Scientist: The target is ferredoxin from the TACK group: MVSYNIIVDRRLCKGCSICVEVCPRKALKMNGVCKETGYPNPVLTGECVGCRLCMWFCPDQAIAVEKVTR

The starting antibody, numbered sequentially along each chain, is: VH: QVQLQESGPGLVKPSETLSVTCTVSGGSISEGDYMWGWIRQPPGKGLEWIGSIFNVEHTLYNPSLKSRVTISVDTSKNQFSLKLSSVTAADTAVYYCARLTRRILRGPRGRAAIYIDHWGQGTLVTVSS VL: DIQMTQSPSTLSASVGDSVTITCRASQSVIDWVAWYQQKPGKAPKLLIYKASSLQSGVPSRFSGSGSGTEFTLTISSLQPDDFATYYCQQTYGVLFTFGQGTKLEIK

The predicted pose of the binder on its target:
């Protein structure tokens, strides 16, 4: 089974939430936070389909999509 | 060097579907970190973003047009197409295809930028009885 | 929706003048603004991306500045070839909206 996860560099993310807006599955929410910066961060709350739109639109290069094989 | 060329019928009747195709040469539509988009410009007016397609299947549409717009890709012909249904005279415009690129600029904390780096020449589509 | 409001709508100037065109975003777009030049009957041409980066082949008399919500395109020492319509565009939100354009006319 192939699934996808997201990886967030919490210190790079500045909480713009564009990744939440562009996700075609609405699989992201700004439920995380970086303690050091205070910015909210995206968290995967649904199923990611691996499209990489969130990476494309991230101005801070703070989010990546990881393929998970098992 | 990438080039984009629009094609399609120049005249469409009201209530029918407008269809324009963009042929890409000098590069592959399915390769790289590019997004492909459609823009229109009514005669004498400004530019309006219609929508885009990323990785040949992921579309983003202008909400004002979303119910009527389909963007699709034919990778075997290296083309992408716009269909706009239920047209009226208000849909008369020059239709441009475009390539958007994402570029990371140099510097200690280089940030990404997205912009249109190539435009097609445009094709006028008139909606008239 | 991120709206881009461009001013002025029309600008009259003479060869050799310096002009500034302003674009205001309805919310922060950081520095994700591009500027395009369009001549009658032609497709737009990229001048500036990322608010201030000059596209290859564009004369250095074109410059851009700004971040957040306020952006400017400056053309120093206008040449006859610069009389055209100019558009800003934001690419931060999903719509990639344009300003309504500024027509630069010869005085």
């Amino acid at each position: 089974m192939v699934s996808y996860n997201i990886i967030v560099d919490r210190r790079l993310c500045k909480g713009c939430s564009i990744c939440v807006e562009v996700c075609p599955r609405k699989a992201l929410k700004m439920n995380g936070v970086c303690k050091e910066t205070g910015y909210p961060n995206p968290v995967l709350t649904g199923e990611c389909v691996g499209c990489r739109l969130c990476m494309w639109f991230c101005p801070d290069q703070a989010i990546a999509v990881e393929k998970v094989t098992r | 060097q990438v080039q984009l060329q629009e094609s399609g019928p120049g005249l469409v009747k009201p209530s029918e579907t407008l269809s324009v195709t963009c042929t890409v040469s000098g590069g592959s539509i399915s390769e790289g970190d590019y997004m492909w988009g459609w823009i229109r410009q009514p005669p004498g007016k400004g530019l309006e973003w219609i929508g885009s397609i990323f990785n040949v299947e992921h579309t983003l549409y202008n909400p004002s047009l979303k119910s009527r717009v389909t963007i699709s890709v034919d990778t075997s012909k290296n083309q992408f197409s716009l269909k706009l249904s239920s047209v009226t005279a208000a849909d008369t415009a020059v239709y441009y295809c475009a390539r958007l690129t994402r570029r990371i600029l140099r510097g200690p904390r280089g940030r990404a930028a997205i912009y249109i780096d190539h435009w097609g020449q445009g094709t006028l589509v008139t909606v008239s009885s | 929706d991120i709206q881009m409001t461009q001013s002025p709508s029309t600008l009259s100037a003479s060869v050799g003048d310096s002009v500034t065109i302003t674009c205001r975003a309805s919310q922060s777009v950081i520095d994700w603004v591009a500027w395009y030049q369009q001549k009658p009957g032609k497709a737009p041409k990229l001048l500036i991306y990322k608010a201030s980066s000059l596209q290859s082949g564009v004369p250095s008399r074109f410059s851009g500045s700004g971040s957040g919500t306020e952006f400017t395109l400056t053309i120093s020492s206008l040449q006859p070839d610069d009389f055209a319509t100019y558009y800003c565009q934001q690419t931060y939100g999903v719509l990639f909206t344009f300003g309504q354009g500024t027509k630069l006319e010869i005085k």

Colleague: All structures and effects here come from a prediction model rather than measurement, so real binding may differ.

Scientist: What does heavy-chain M35L/H58Y with light-chain I30R do?

Colleague: It is predicted to strengthen binding and becomes the best design so far. In CDR-H2, Tyr58 keeps histidine's contacts with target Cys51 and Leu53 and adds Pro24 and Val49. In CDR-L1, Arg30 trades contact with target Pro59 for a salt bridge to Asp60, despite nearby Lys14. Leu35 in CDR-H1 keeps target Trp56 but loses Phe57. The wider nonpolar contact and new charge pair may both help.

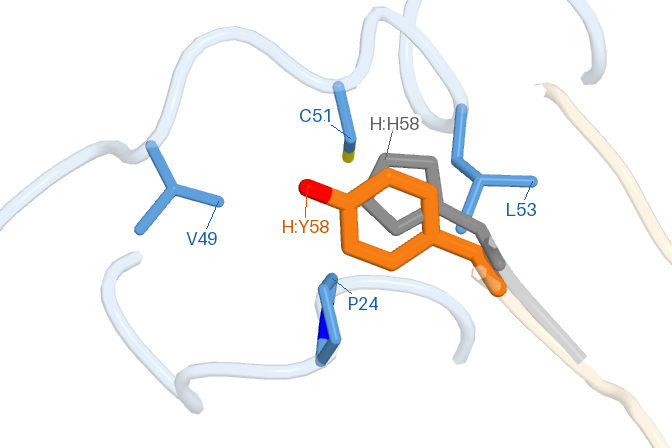
Heavy-chain H58Y, old side chain gray and new orange, with target Pro24, Val49, Cys51 and Leu53 in blue. Only one of the repeated predictions is pictured each time, with dashes for its possible hydrogen bonds; the text goes by what most predictions agree on, which may be fewer bonds.

Scientist: And heavy-chain D33G with light-chain R30K/G93L?

Colleague: This mutant ranks lower. Heavy-chain Gly33 loses aspartate's salt bridge to target Arg52, and light-chain Lys30 only grazes Asp60. Light-chain Leu93 gains target Ile18, which apparently cannot make up for the lost charge pairs.

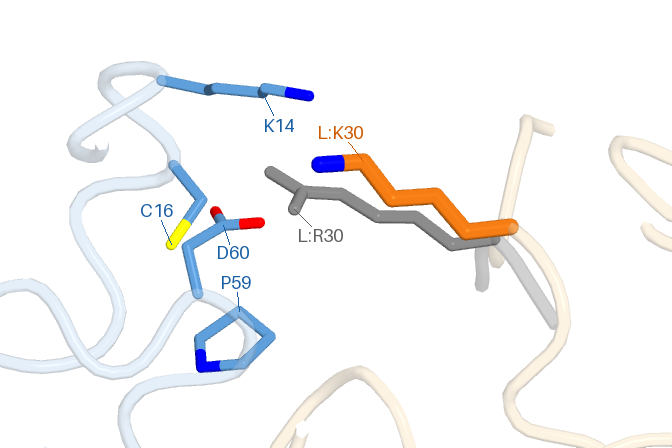
Light-chain R30K with target Lys14, Cys16, Pro59 and Asp60.

Scientist: What about heavy-chain L35T/Y58F/R109N?

Colleague: It is expected to reduce affinity. Thr35 still meets target Trp56, Phe58 keeps tyrosine's partners, and position 109 has no lasting contact either way. The contacts don't explain the decline.

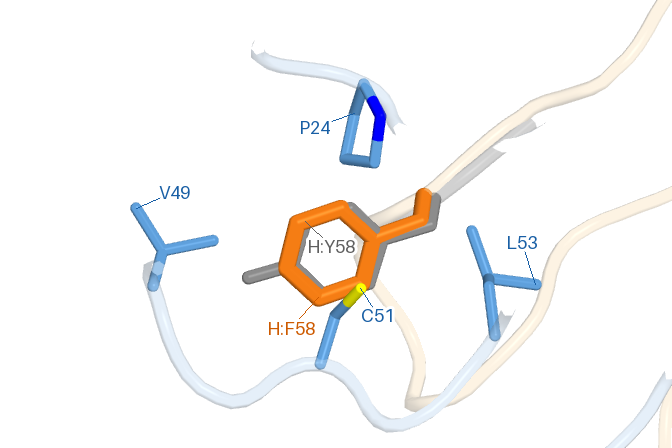
Heavy-chain Y58F with target Pro24, Val49, Cys51 and Leu53.

Scientist: Heavy-chain E31S alone?

Colleague: It ranks about level and is not kept. Neither side chain at this CDR-H1 position engages the target. Nearby heavy-chain Asp33 loses its bonds to target Arg52 and Trp56, suggesting they are dispensable.

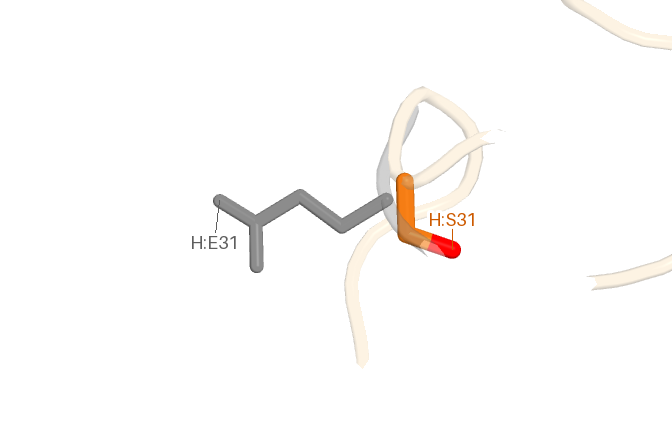
Heavy-chain E31S, with no target residue close enough to draw.

Scientist: How does heavy-chain L60K/I104A with light-chain Y92Q fare?

Colleague: It is inferior by the score. In CDR-H2, Lys60 gives up leucine's contact with target Phe57, while Ala104 in CDR-H3 loses a faint touch on Gln61. Light-chain Gln92 keeps target Pro59 but loses Ile18. Polar side chains probably suit these nonpolar patches poorly.

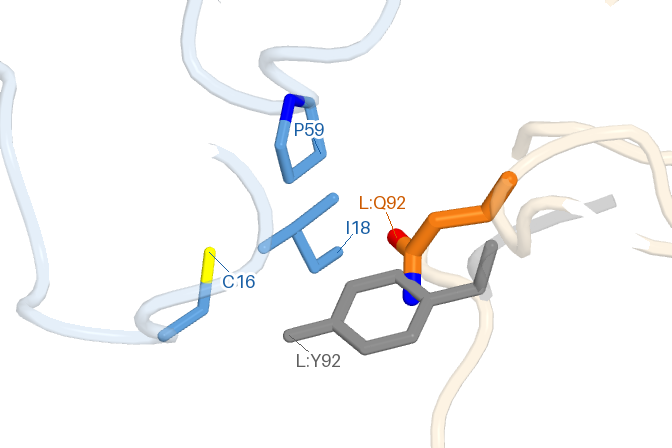
Light-chain Y92Q with target Cys16, Ile18 and Pro59.

Scientist: Heavy-chain I114L with light-chain G93T/F96A?

Colleague: Predicted binding hardly changes, so it is set aside. In CDR-L3, Ala96 loses target Phe57 and Thr93 just brushes Glu21. The pose shifts, and heavy-chain Leu114, Arg102 and Ile104 all pick up Phe57, perhaps compensating.

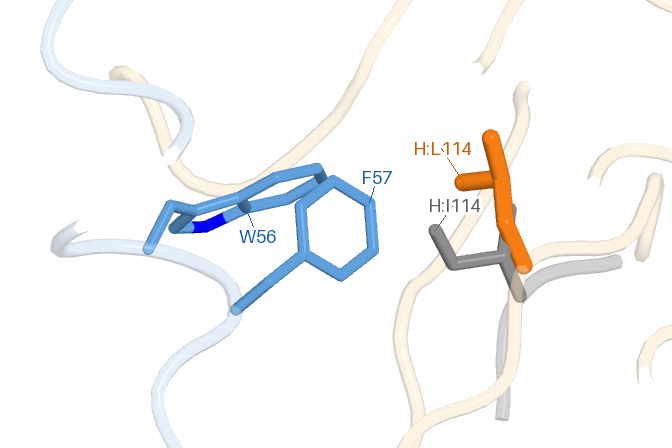
Heavy-chain I114L with target Trp56 and Phe57, the old binder overlaid on the new pose.

Scientist: What happens with heavy-chain F54L and light-chain G93S/F96Y?

Colleague: Affinity is expected to fall sharply. In CDR-H2, Leu54 keeps target Leu53 and Trp56 but loses Arg52. Light-chain Ser93 makes no lasting contact, and Tyr96 only skims the target Phe57 that phenylalanine rested against. Losing the heavy-chain ring or adding a hydroxyl beside nonpolar residues could each be costly.

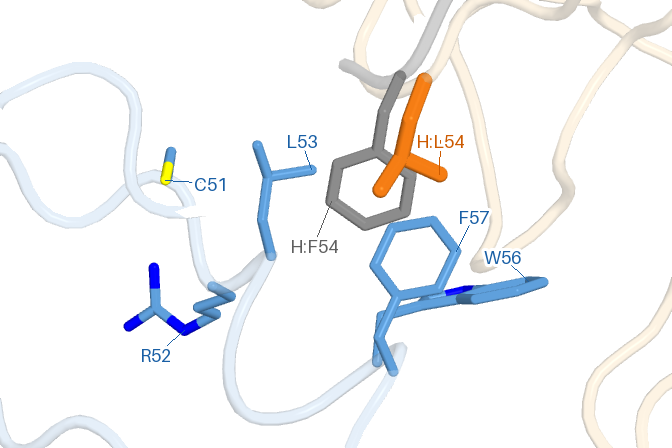
Heavy-chain F54L with target Cys51, Arg52, Leu53, Trp56 and Phe57.

Scientist: And heavy-chain T101Y?

Colleague: The rank is essentially unchanged, so threonine stays. Despite its size, this CDR-H3 tyrosine only grazes target Trp56, as threonine does.

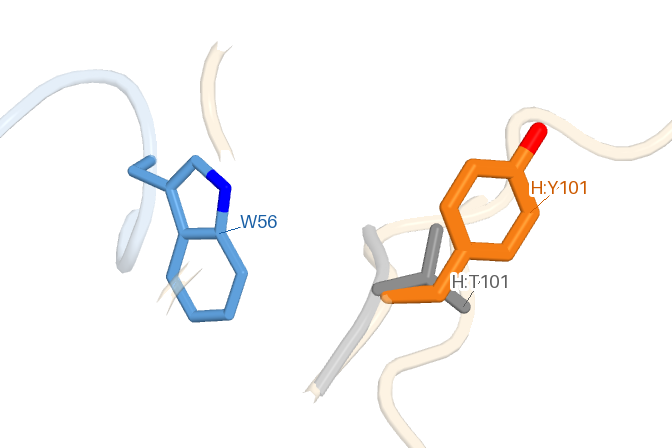
Heavy-chain T101Y with target Trp56.

Scientist: What about light-chain W32Q/Y92F/V94P?

Colleague: This mutant is superior by the score and is carried forward. In CDR-L3, Phe92 adds target Cys16 to Ile18 and Pro59, while Pro94 adds Phe57 to Glu21 and Val22. Gln32 in CDR-L1 loses tryptophan's contact with target Pro59. Closer nonpolar packing by CDR-L3 is a plausible reason, though no mutation is isolated.

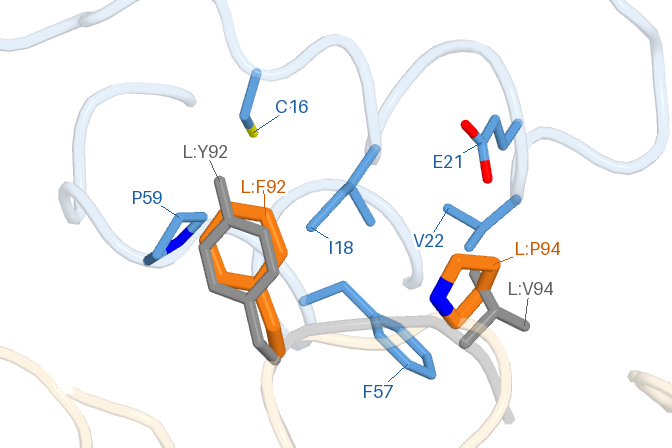
Light-chain V94P/Y92F with target Cys16, Ile18, Glu21, Val22, Phe57 and Pro59.

Scientist: Heavy-chain L100Y with light-chain P94V/F96G?

Colleague: It ties, roughly, with the best design so far and is not adopted. Heavy-chain Tyr100 meets target Trp56 as leucine does. Light-chain Val94 and Gly96 both lose target Phe57, but heavy-chain Ile114 gains it, again possibly compensating.

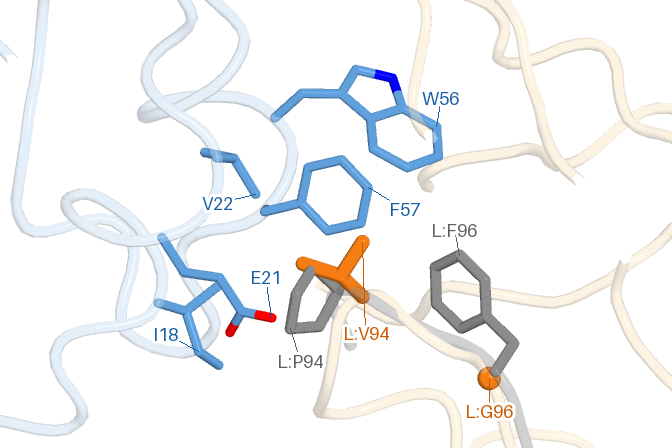
Light-chain P94V/F96G with target Ile18, Glu21, Val22, Trp56 and Phe57.

Scientist: How about heavy-chain F54G/I114V with light-chain F92P?

Colleague: It is predicted to weaken binding greatly. Heavy-chain Gly54 loses target Arg52, Leu53 and Trp56, although Val114 keeps Trp56. Light-chain Pro92 holds only target Ile18, dropping Cys16 and Pro59. Removing both aromatic rings probably leaves too much nonpolar surface uncovered.

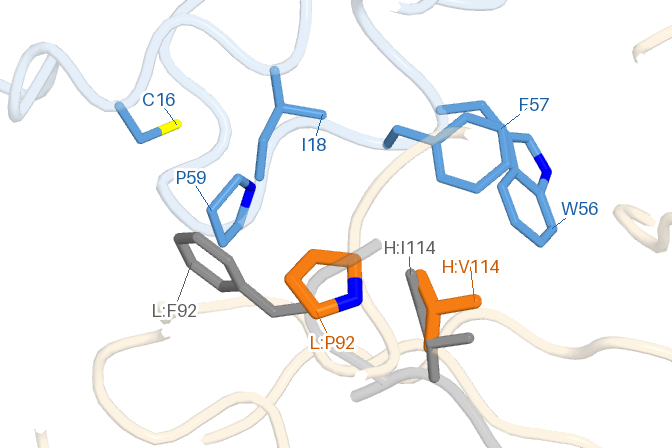
Light-chain F92P and heavy-chain I114V with target Cys16, Ile18, Trp56, Phe57 and Pro59.

Scientist: And heavy-chain D33I/R102L/R111G?

Colleague: That ranks lower. Ile33 cannot form the salt bridge to target Arg52. In CDR-H3, Leu102 still lies against target Trp56 but loses the hydrogen bond to its backbone, while position 111 stays marginal to Gln61. The polar losses may add up, though the salt bridge vanishes harmlessly with heavy-chain E31S.

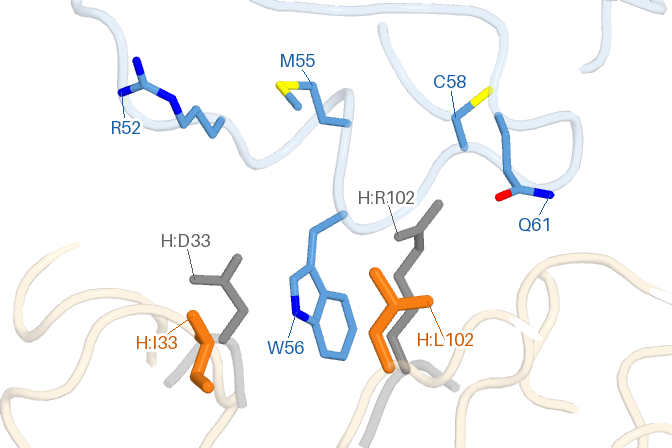
Heavy-chain R102L/D33I with target Arg52, Met55, Trp56, Cys58 and Gln61.

Scientist: What does heavy-chain R102V/I104L/R111K do?

Colleague: Expected affinity holds steady, and nothing is kept. Val102 also touches target Trp56 without the hydrogen bond, so that bond seems inessential. Leu104 preserves contact with target Gln61, and Lys111 approaches the like-charged Lys14.

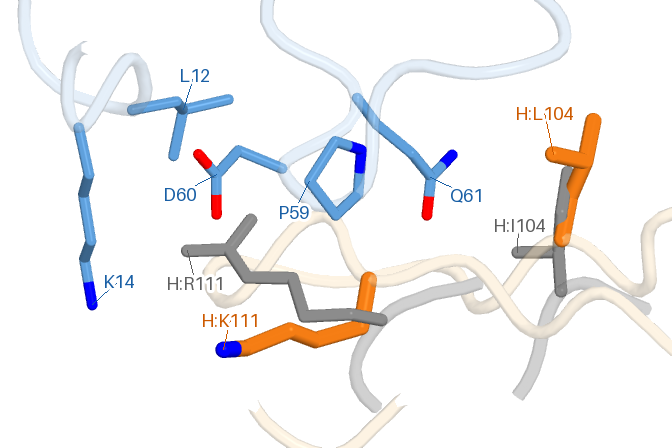
Heavy-chain R111K/I104L with target Leu12, Lys14, Pro59, Asp60 and Gln61.

Scientist: Heavy-chain R111E by itself?

Colleague: It is comparable by the score, so arginine remains. Either residue merely brushes target Gln61, which may be why reversing the charge matters little.

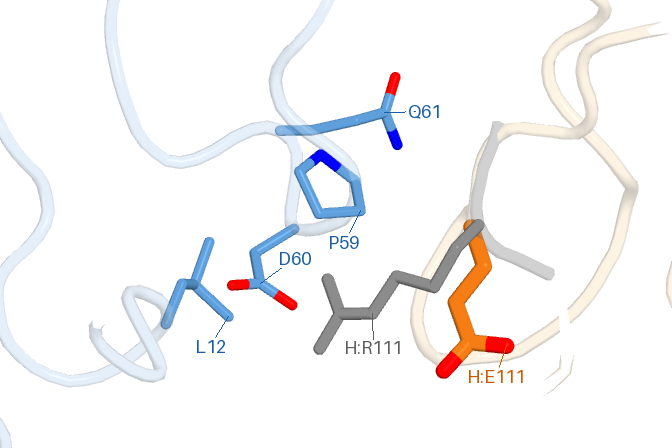
Heavy-chain R111E with target Leu12, Pro59, Asp60 and Gln61.

Scientist: And heavy-chain L60F?

Colleague: It is expected to enhance affinity and becomes the best design so far. Phe60 keeps target Val22 and Phe57 and also reaches Leu53, so the larger ring seems to fill the space among these helical residues better. Elsewhere, heavy-chain Ile114 gains target Phe57, while heavy-chain Ala112 and light-chain Arg30 hydrogen-bond to the backbones of target Pro59 and Lys14, respectively.

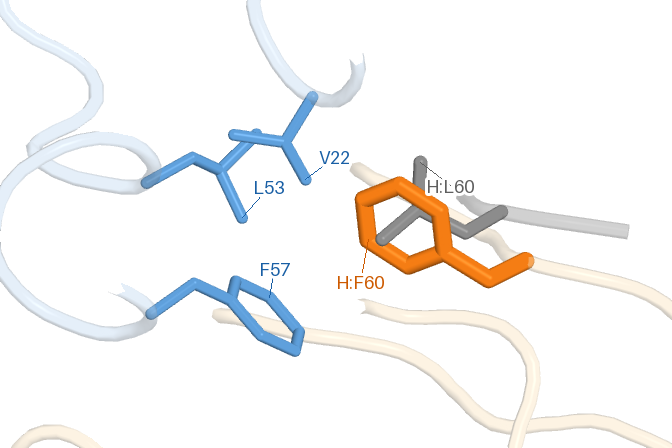
Heavy-chain L60F with target Val22, Leu53 and Phe57.

Scientist: What does heavy-chain R111E do on this background?

Colleague: Predicted binding is much the same, and it is not retained. Glu111 trades a backbone hydrogen bond with target Gln61 for a salt bridge to Lys14, but also sits near Asp60. Attraction and repulsion may cancel.

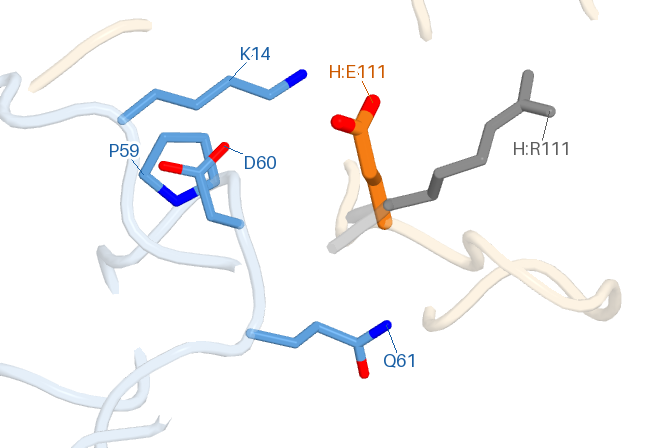
Heavy-chain R111E with target Lys14, Pro59, Asp60 and Gln61.

Scientist: Heavy-chain L100I with light-chain S53N/L95H?

Colleague: This mutant ranks about equal and is left aside. Before and after, heavy-chain position 100 only skims target Trp56, light-chain 95 grazes Glu21, and light-chain 53 has no lasting contact.

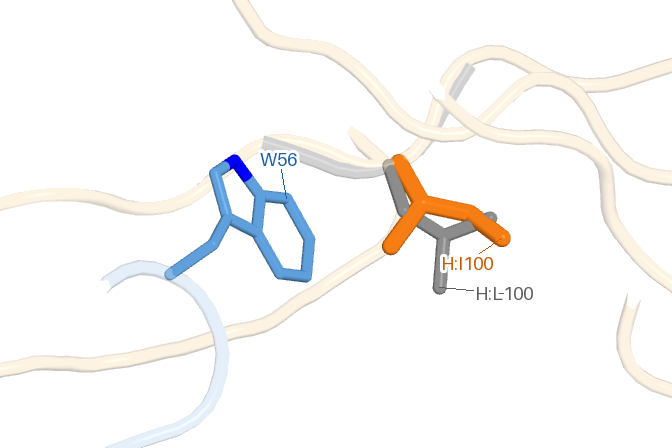
Heavy-chain L100I with target Trp56.

Scientist: Which design is best overall?

Colleague: The one carrying heavy-chain M35L/H58Y/L60F and light-chain I30R/W32Q/Y92F/V94P. It ranks far above the start, and its interface is predicted with confidence.

Its sequences are: VH: QVQLQESGPGLVKPSETLSVTCTVSGGSISEGDYLWGWIRQPPGKGLEWIGSIFNVEYTFYNPSLKSRVTISVDTSKNQFSLKLSSVTAADTAVYYCARLTRRILRGPRGRAAIYIDHWGQGTLVTVSS VL: DIQMTQSPSTLSASVGDSVTITCRASQSVRDQVAWYQQKPGKAPKLLIYKASSLQSGVPSRFSGSGSGTEFTLTISSLQPDDFATYYCQQTFGPLFTFGQGTKLEIK

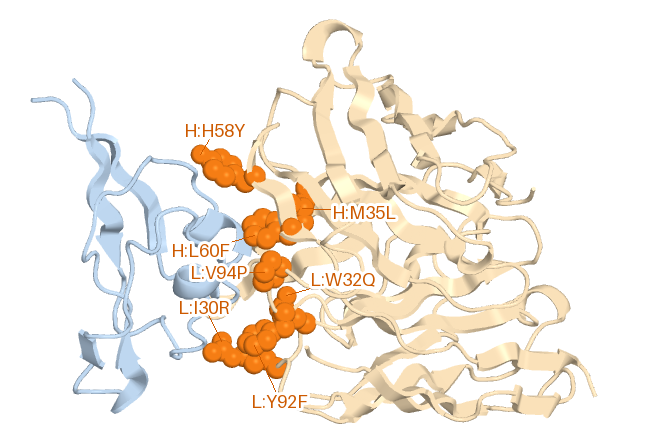
The final complex, target pale blue and binder pale orange, with side chains that differ from the start as orange spheres.

Scientist: So what does this target want from a binder?

Colleague: The predictions favor nonpolar cover around target Leu53, Trp56 and Phe57, supplied by aromatic heavy-chain Phe54, Tyr58 and Phe60, with Leu35 and Ile114 alongside. Only Phe60's benefit is isolated. Light-chain Phe92 and Pro94 extend that cover across target Cys16, Ile18, Val22 and Pro59. Among charges, they favor light-chain Arg30 opposite target Asp60 and, less certainly, heavy-chain Asp33 opposite Arg52.

They argue against shrinking heavy-chain Phe54, whose replacement features in both steep declines, putting lysine at heavy-chain 60, or removing the aromatic ring at light-chain 92, though each comes with other mutations. Changing heavy-chain 31, 101 or 111 alone offers little predicted gain.